Scientist: One arginine on our target, dihydrofolate reductase from Planctomycetia, lies against much of the starting minibinder's second helix.

The target sequence is: MPRLSLLVAVARNGVIGNRGELPWRLSADLKRFKQLTLGQTVLMGRKTYESIVAALGKPLPGRVSLVLSRQAEPVSVEATLPSVAIDGAGQVLLVRDVAAALSLAREQSELFVVGGGEIYALTLPQADRLYWTWVEAEPAGDTSFPRVEWNEWKLQQETRYTADARNQYDTTFAIYERAPT

The starting binder is: MKYSLDEVAAAVNAFFKAAAGDDDDDDHRREEARQAVWKDLFLLFLSKGDSDEFTEEDFQRVLREVRRAAQ

Predicted complex (target, then binder):
């Protein structure tokens, strides 16, 4: 089974979005998202997927995108993921739930959850790893990351970045792993 | 000619800085316009897949968005 990893940037007040958009301008965070997910399998909500397609005219290139939809057909136990080239078109499959996503991705080392807020809430209880960016800001927003019981998580590494012309706020990128029981 | 994300982002910031006015109503509108241009820039970057390079056409597309937003 793949490691279930959440990839997210979170403000100090818990905000992750406003009106379907990020409430910050952080080119370093965007570069990291691409670097971590290119050639990988990502799990997202339908609204997130539709927002990407509406803006790009296509799925995220170089990824397998698993899109959560209650209307999706059941996944065969024998079904596997299509191949994806890092320089190629993105692939898209619909899944009914997180269990179906994990079953499809069972031969992958990692499955990246990339939002939105409902998908983070559904997946956090099972998550093995957090790729987490602390954004040193308190923006207004209508979407927040679910409450995290931080005593269940062990910090593995972190890197601090200072705001500059391309990055609106100071940030800290951290990798947390769920502590063994 | 090819440009990095950092070069295009810097150019966007420079244009918005140069376009700034003193009108109070424009501050909120300018921030919304800036955020919209940055969203388009981020999406354009993601659409390139493995490539991190912007063409001259990409750059001119972003600058047209900035100019429109600055009016």
């Amino acid at each position: 089974m793949p490691r279930l990893s959440l990839l997210v940037a979170v403000a100090r007040n818990g905000v992750i979005g406003n009106r379907g958009e990020l409430p910050w301008r952080l080119s370093a965070d965007l570069k990291r998202f691409k670097q971590l997910t290119l050639g990988q399998t990502v799990l997202m909500g339908r609204k997130t997927y539709e927002s990407i397609v509406a803006a790009l005219g296509k799925p995220l290139p170089g990824r397998v995108s698993l899109v959560l939809s209650r209307q999706a057909e059941p996944v065969s136990v024998e079904a596997t993921l299509p191949s994806v080239a890092i320089d190629g078109a993105g692939q898209v499959l619909l899944v009914r739930d997180v269990a179906a996503a994990l079953s499809l991705a069972r031969e992958q080392s990692e499955l990246f959850v990339v939002g939105g807020g409902e998908i983070y809430a559904l997946t956090l209880p099972q998550a093995d790893r957090l790729y987490w960016t602390w954004v040193e800001a308190e923006p207004a927003g209508d979407t927040s990351f679910p409450r995290v019981e931080w005593n269940e998580w062990k910090l593995q590494q972190e890197t601090r970045y200072t705001a500059d012309a391309r990055n609106q706020y100071d940030t800290t990128f951290a990798i947390y792993e769920r502590a063994p029981t | 000619m090819k440009y990095s994300l950092d070069e295009v982002a810097a150019a966007v910031n420079a244009f918005f800085k140069a376009a700034a006015g003193d009108d109070d109503d424009d501050d909120h509108r300018r921030e919304e316009a800036r955020q919209a241009v940055w969203k388009d820039l981020f999406l354009l970057f993601l659409s390139k897949g493995d490539s991190d390079e912007f063409t001259e056409e990409d750059f001119q597309r972003v600058l047209r968005e900035v100019r429109r937003a600055a009016q």

Colleague: That is target R25, on a basic surface that includes K31, K34 and R166. All the structures and effects on binding here are a prediction model's plausible guesses, not measurements.

Scientist: What happens with binder substitutions E31->D and L43->P in helix 2, plus D50->R in the following loop?

Colleague: The calculation strongly disfavors them and finds no reliable pose. Originally, E31 pairs with target R25, L43 touches target A55 and L56, and D50 meets target L38, I86 and D87. Proline may disrupt the helix, but its effect isn't isolated.

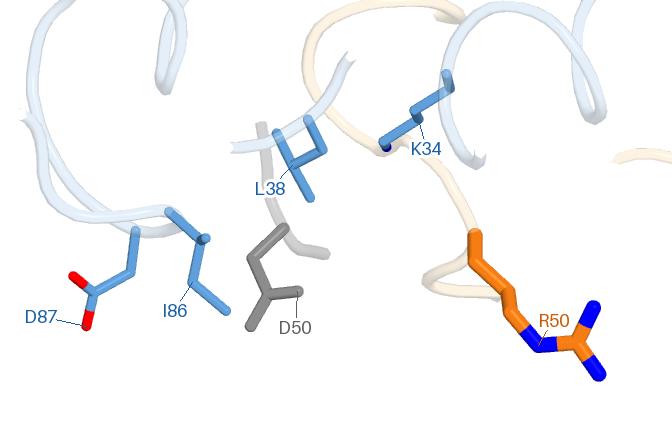
D50->R is overlaid on the earlier pose near target K34, L38, I86 and D87, with the old side chain gray, the new orange and the target blue. Only one of the repeated predictions is pictured each time, with dashes for its possible hydrogen bonds; the text follows the consensus of the predictions, so the two can differ.

Scientist: And D6->F in helix 1, with F42->L and L43->Y in helix 2 and D52->Q in the loop?

Colleague: That mutant is much less likely to bind, by the model, and its placement is uncertain. It removes acids that pair with target K31, R166 and K34 while reshaping the side chains that meet target L30, A55 and L56. Either change could hurt.

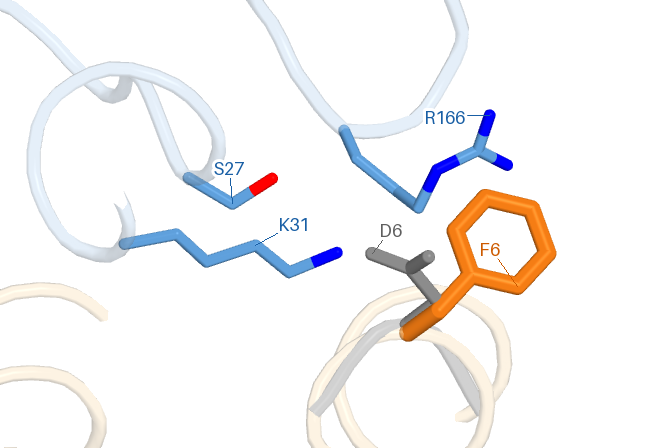
D6->F is overlaid on the earlier pose near target S27, K31 and R166.

Scientist: What about E31->Q, S47->A and D50->G?

Colleague: They are computed to be very unfavorable, leaving no dependable pose. Glutamine cannot keep the salt bridge to target R25, and glycine may loosen the loop. S47, at the end of helix 2, bonds to target K58 through its backbone, which alanine could in principle do too. The causes can't be separated.

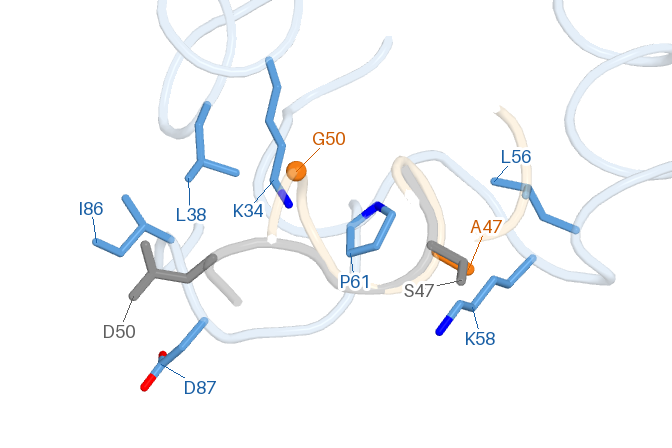
D50->G and S47->A are overlaid on the earlier pose near target L38, K58, I86 and D87.

Scientist: How does W38->H in helix 2 fare alone?

Colleague: It is expected to be a weaker binder. Tryptophan rests against target R25 and S27, whereas the mutant has no clear placement. The smaller, more polar ring probably covers that surface less well.

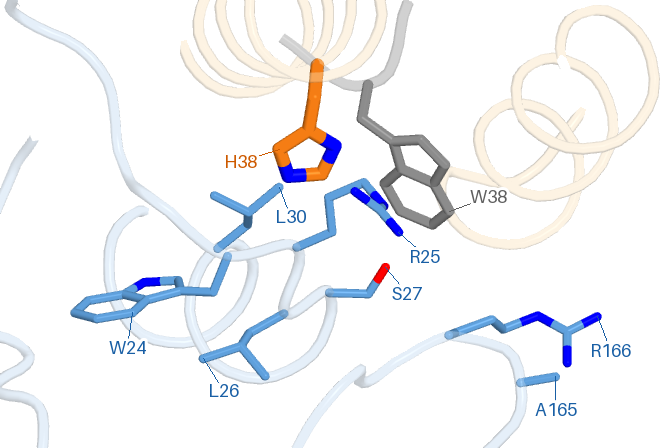
W38->H is shown with target R25, L26, S27 and L30.

Scientist: And its neighbor, K39->F?

Colleague: The calculation favors it, making it the running best. Lysine's salt bridge to target E21 gives way to ring packing against E21 and L22, which may bury more nonpolar surface. Elsewhere, binder N13 gains a hydrogen bond to target R25, and binder E32 pairs with target R19.

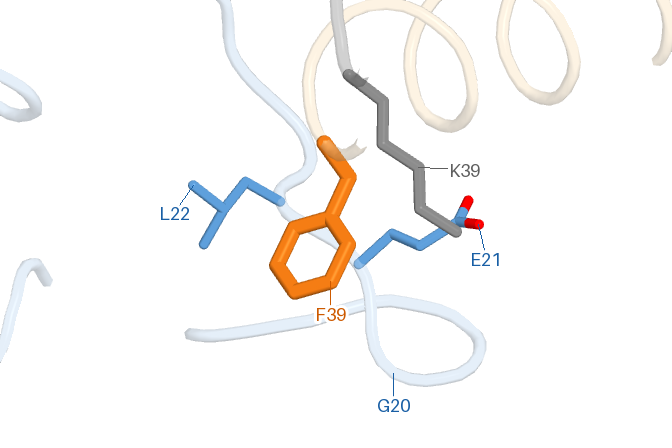
K39->F is shown beside target G20, E21 and L22.

Scientist: What does reversing a charge in helix 2 with R34->E do?

Colleague: It is computed to be favorable and is carried forward. The arginine only grazes target R25, while glutamate forms a salt bridge with it, although binder E31 loses its own. Removing a positive charge beside R25 plausibly helps.

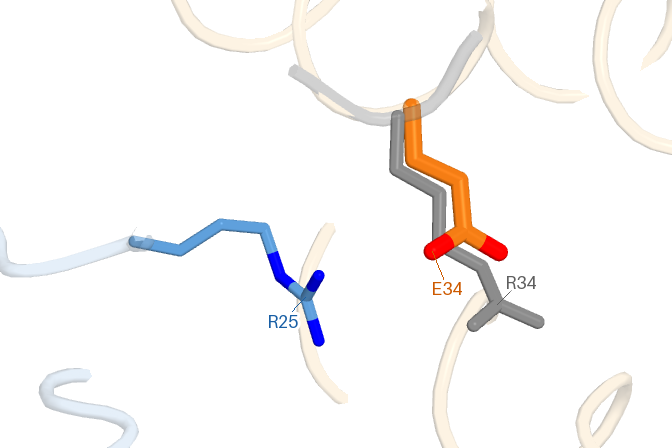
R34->E is shown with target R25.

Scientist: And shortening the next side chain with Q35->N?

Colleague: This mutant is less likely to bind, by the model. Glutamine hydrogen-bonds to target N18 and touches L22 and P23. Asparagine keeps P23 and bonds to target R25, which binder N13 releases. The shorter reach may be costly in this setting.

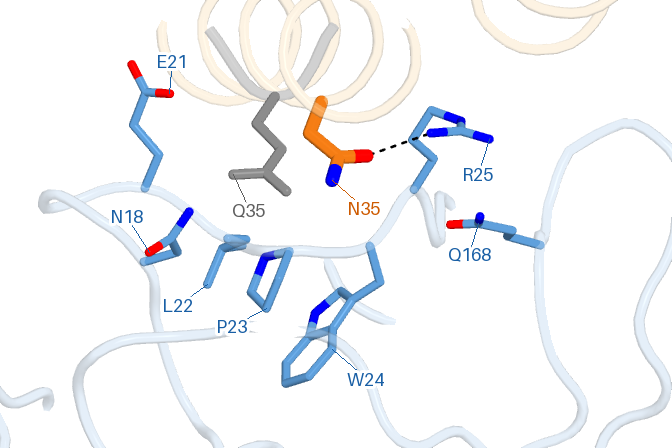
Q35->N is shown among target N18, L22, P23 and R25.

Scientist: What about G49->V in the loop?

Colleague: It is strongly disfavored by the calculation. Glycine's backbone hydrogen-bonds to target K34, and with valine no convincing pose emerges. The loop, as arranged in this design, may not accommodate a branched residue.

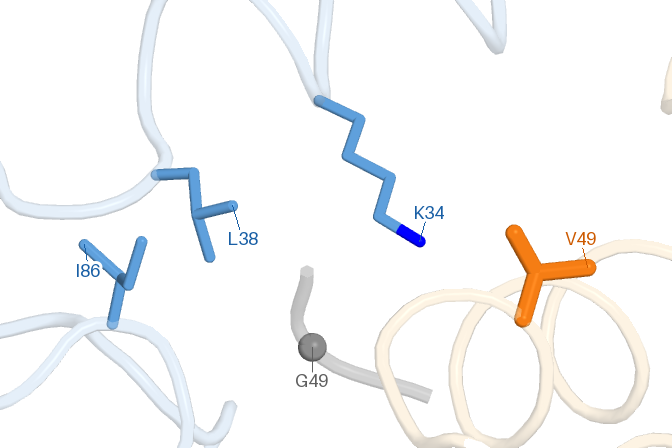
G49->V is overlaid on the earlier pose near target K34, L38 and I86.

Scientist: Suppose E34->I, Q35->N, F42->G and S51->T come together?

Colleague: The mutant is expected to be a stronger binder and becomes the running best. I34 lies against target R25, N35 hydrogen-bonds to it, and binder E31 regains its salt bridge there. In the loop, T51 keeps the backbone bond to target K34. G42 gives up packing against target L22, L30 and F33, but binder W38 gains target R166 and binder L46 bonds to target R63. No substitution earns individual credit, though N35, unfavorable alone, is evidently tolerated in this company.

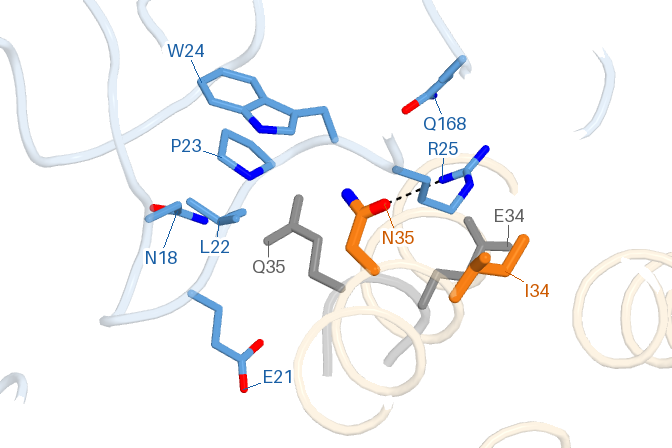
Q35->N and E34->I are shown with target N18, L22, P23 and R25.

Scientist: Back in helix 1, what does L5->Y do?

Colleague: It is computed to be neutral, so leucine stays. Both side chains contact target S27, L30 and K31. Tyrosine adds a hydrogen bond to S27, but binder D6 and W38 lose contact there, perhaps cancelling the gain.

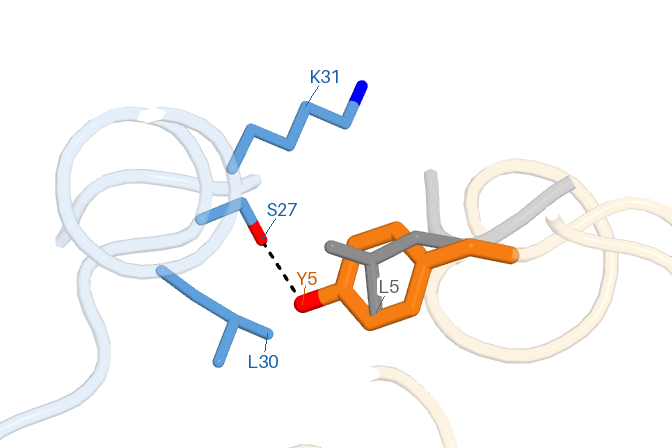
L5->Y is shown against target S27, L30 and K31.

Scientist: And E32->R in helix 2?

Colleague: It is about as likely to bind, by the model, and isn't kept. A salt bridge to target R19 becomes a meeting of like charges, so the contacts don't explain the indifference.

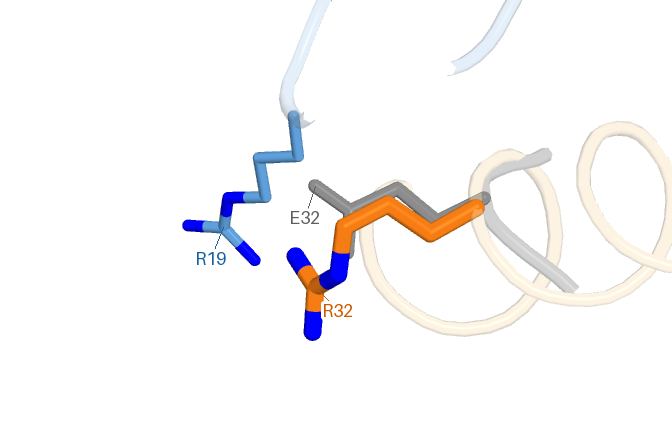
E32->R is shown beside target R19.

Scientist: How does L5->Q in helix 1 compare with the running best?

Colleague: It is expected to be a much weaker binder. Leucine sits against target S27, L30 and K31, but glutamine ends up by target R25 and Q168, with a backbone bond to A165. Binder D6 loses its hold on target S27 and K31, and binder N13 its bond to target A165. Since leucine and tyrosine both serve here, a sizable nonpolar surface probably keeps this helix seated.

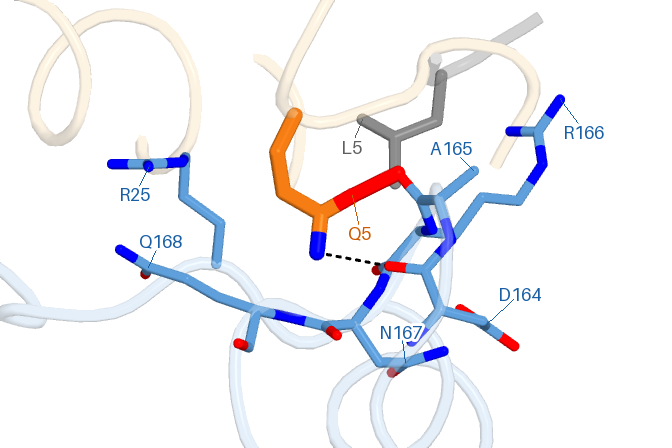
L5->Q is shown with the old binder overlaid on the new pose, near target R25, A165, R166 and Q168.

Scientist: What about H28->A, E32->R and G49->V together?

Colleague: The calculation favors this set, which becomes the running best. Position 28 in helix 2 has no lasting target contact either way, and R32 again faces target R19. V49 trades glycine's backbone bond to target K34 for hydrophobic contact with L38 and P61. That may help, but valine is strongly disfavored in the earlier design, so its fit presumably depends on the substitutions made since or alongside it.

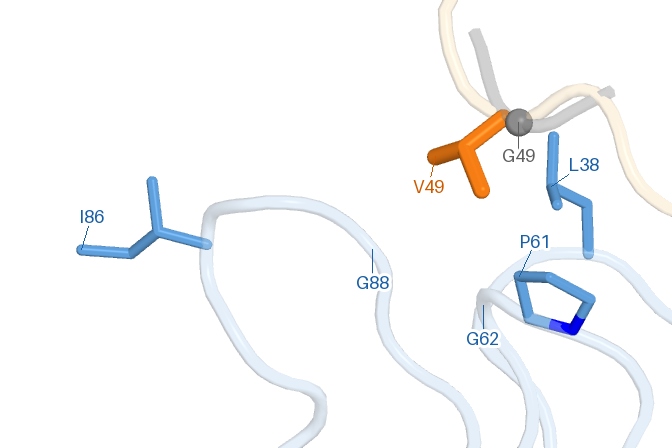
G49->V is shown with target L38, P61, G62 and I86.

Scientist: And the adjacent loop position, with K48->G?

Colleague: That is computed to be very unfavorable. Both residues bond to target K34 through the backbone, so the local contact doesn't explain it. Nearby, though, binder V49 leaves target P61 and binder T51 loses its bond to target K34, while binder W38 parts from target R166. Glycine's flexibility may unsettle the loop.

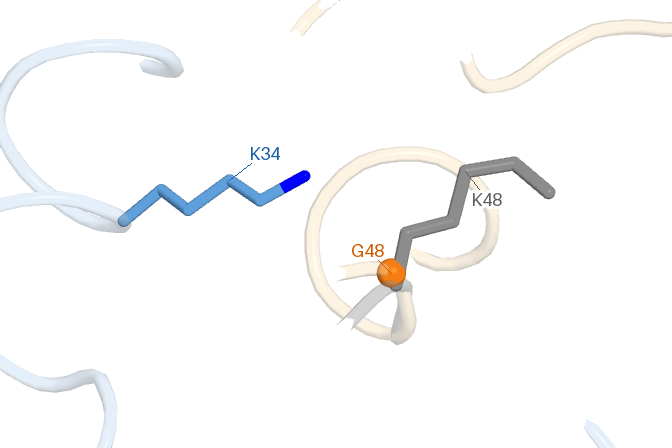
K48->G is shown beside target K34.

Scientist: What comes of one substitution in each helix, A10->D, D40->L and E65->K?

Colleague: The calculation is roughly indifferent, so the running best stands. D10 forms a salt bridge with target R166, which alanine only brushes. Position 40 just skims target A55 in both forms, and position 65 has no consistent partner. Binder D6 loses its bond to target S27 and binder W38 its contact with target L26, which may offset the new pairing.

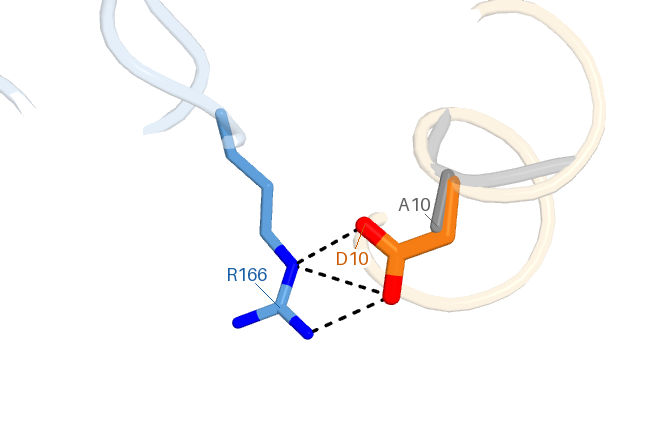
A10->D is shown with target R166.

Scientist: And E31->N, R32->Y, I34->T and F39->Y, all in helix 2?

Colleague: This mutant is far less likely to bind, by the model, and cannot be placed with confidence. In the running best, E31 pairs with target R25 and bonds to Q168, R32 lies near target R19, I34 covers target R25, and F39 meets target E21, L22 and S51. Losing the acid while making two packing residues more polar could be the trouble, but no single substitution can be blamed.

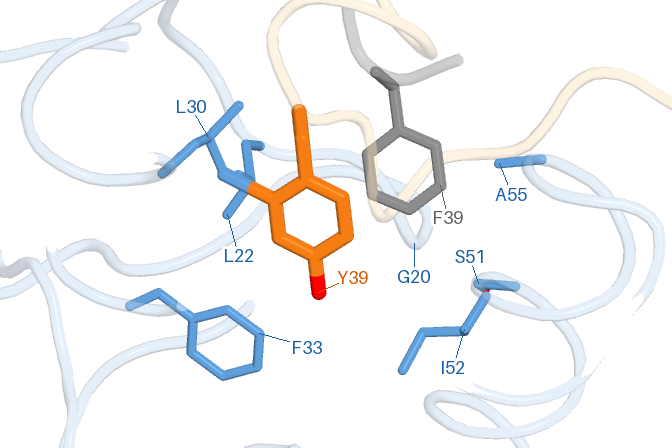
F39->Y is shown among target L22, L30, F33, S51 and I52.

Scientist: What does A10->D do by itself?

Colleague: It is computed to be about neutral and isn't carried forward. The salt bridge to target R166 appears again, and binder D6 and W38 suffer the same losses at target S27 and L26. That trade therefore seems to come from the aspartate itself.

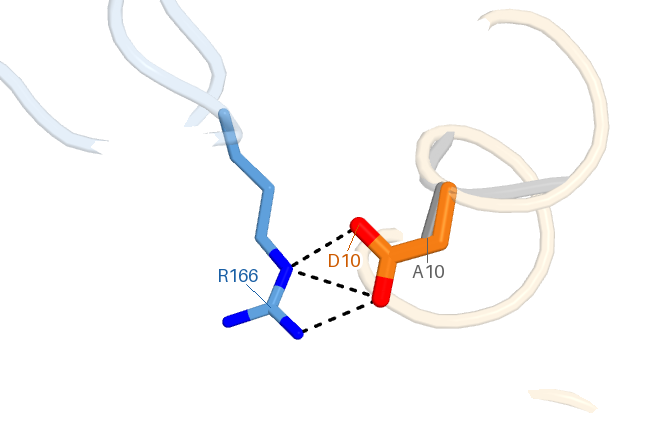
A10->D is shown next to target R166.

Scientist: Which design is best overall?

Colleague: It is the running best after H28->A, E32->R and G49->V, which also carries R34->I, Q35->N, K39->F, F42->G and S51->T relative to the start. It is expected to be a much stronger binder than the starting design, and its interface is predicted with confidence.

Its sequence is: MKYSLDEVAAAVNAFFKAAAGDDDDDDARRERAINAVWFDLGLLFLSKVDTDEFTEEDFQRVLREVRRAAQ

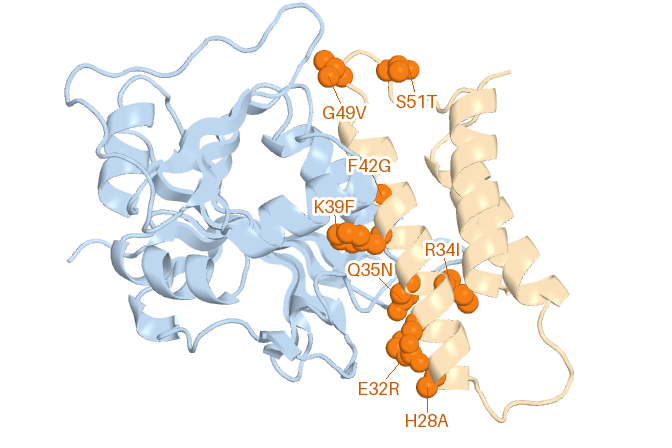
The whole final complex has the target in pale blue and the binder in pale orange, with side chains that differ from the start as orange spheres.

Scientist: So what does this target want from a binder?

Colleague: The predictions favor a helix that surrounds target R25 with an acid at binder position 31, a nonpolar or acidic side chain at 34, an amide at 35 and tryptophan at 38. Phenylalanine is preferred to lysine at 39, against target E21 and L22. Further along, binder L43, F45 and L46 supply hydrophobic contact around target L30, F33, I52 and A55. In helix 1, the favored arrangement has leucine or tyrosine at 5, with D6 paired to target K31. The binder's loop holds target K34 through the backbones of K48 and T51 and the charge of D52, while V49 reaches target L38 and P61.

The predictions argue against glutamine at 5, histidine at 38 and glycine at 48, and every mutant that replaces E31 fares badly, though always alongside other substitutions. Salt bridges from position 10 to target R166 or from 32 to target R19 make little computed difference. N35 and V49 are each disfavored alone yet belong to the best design, so they need judging together with the residues around them.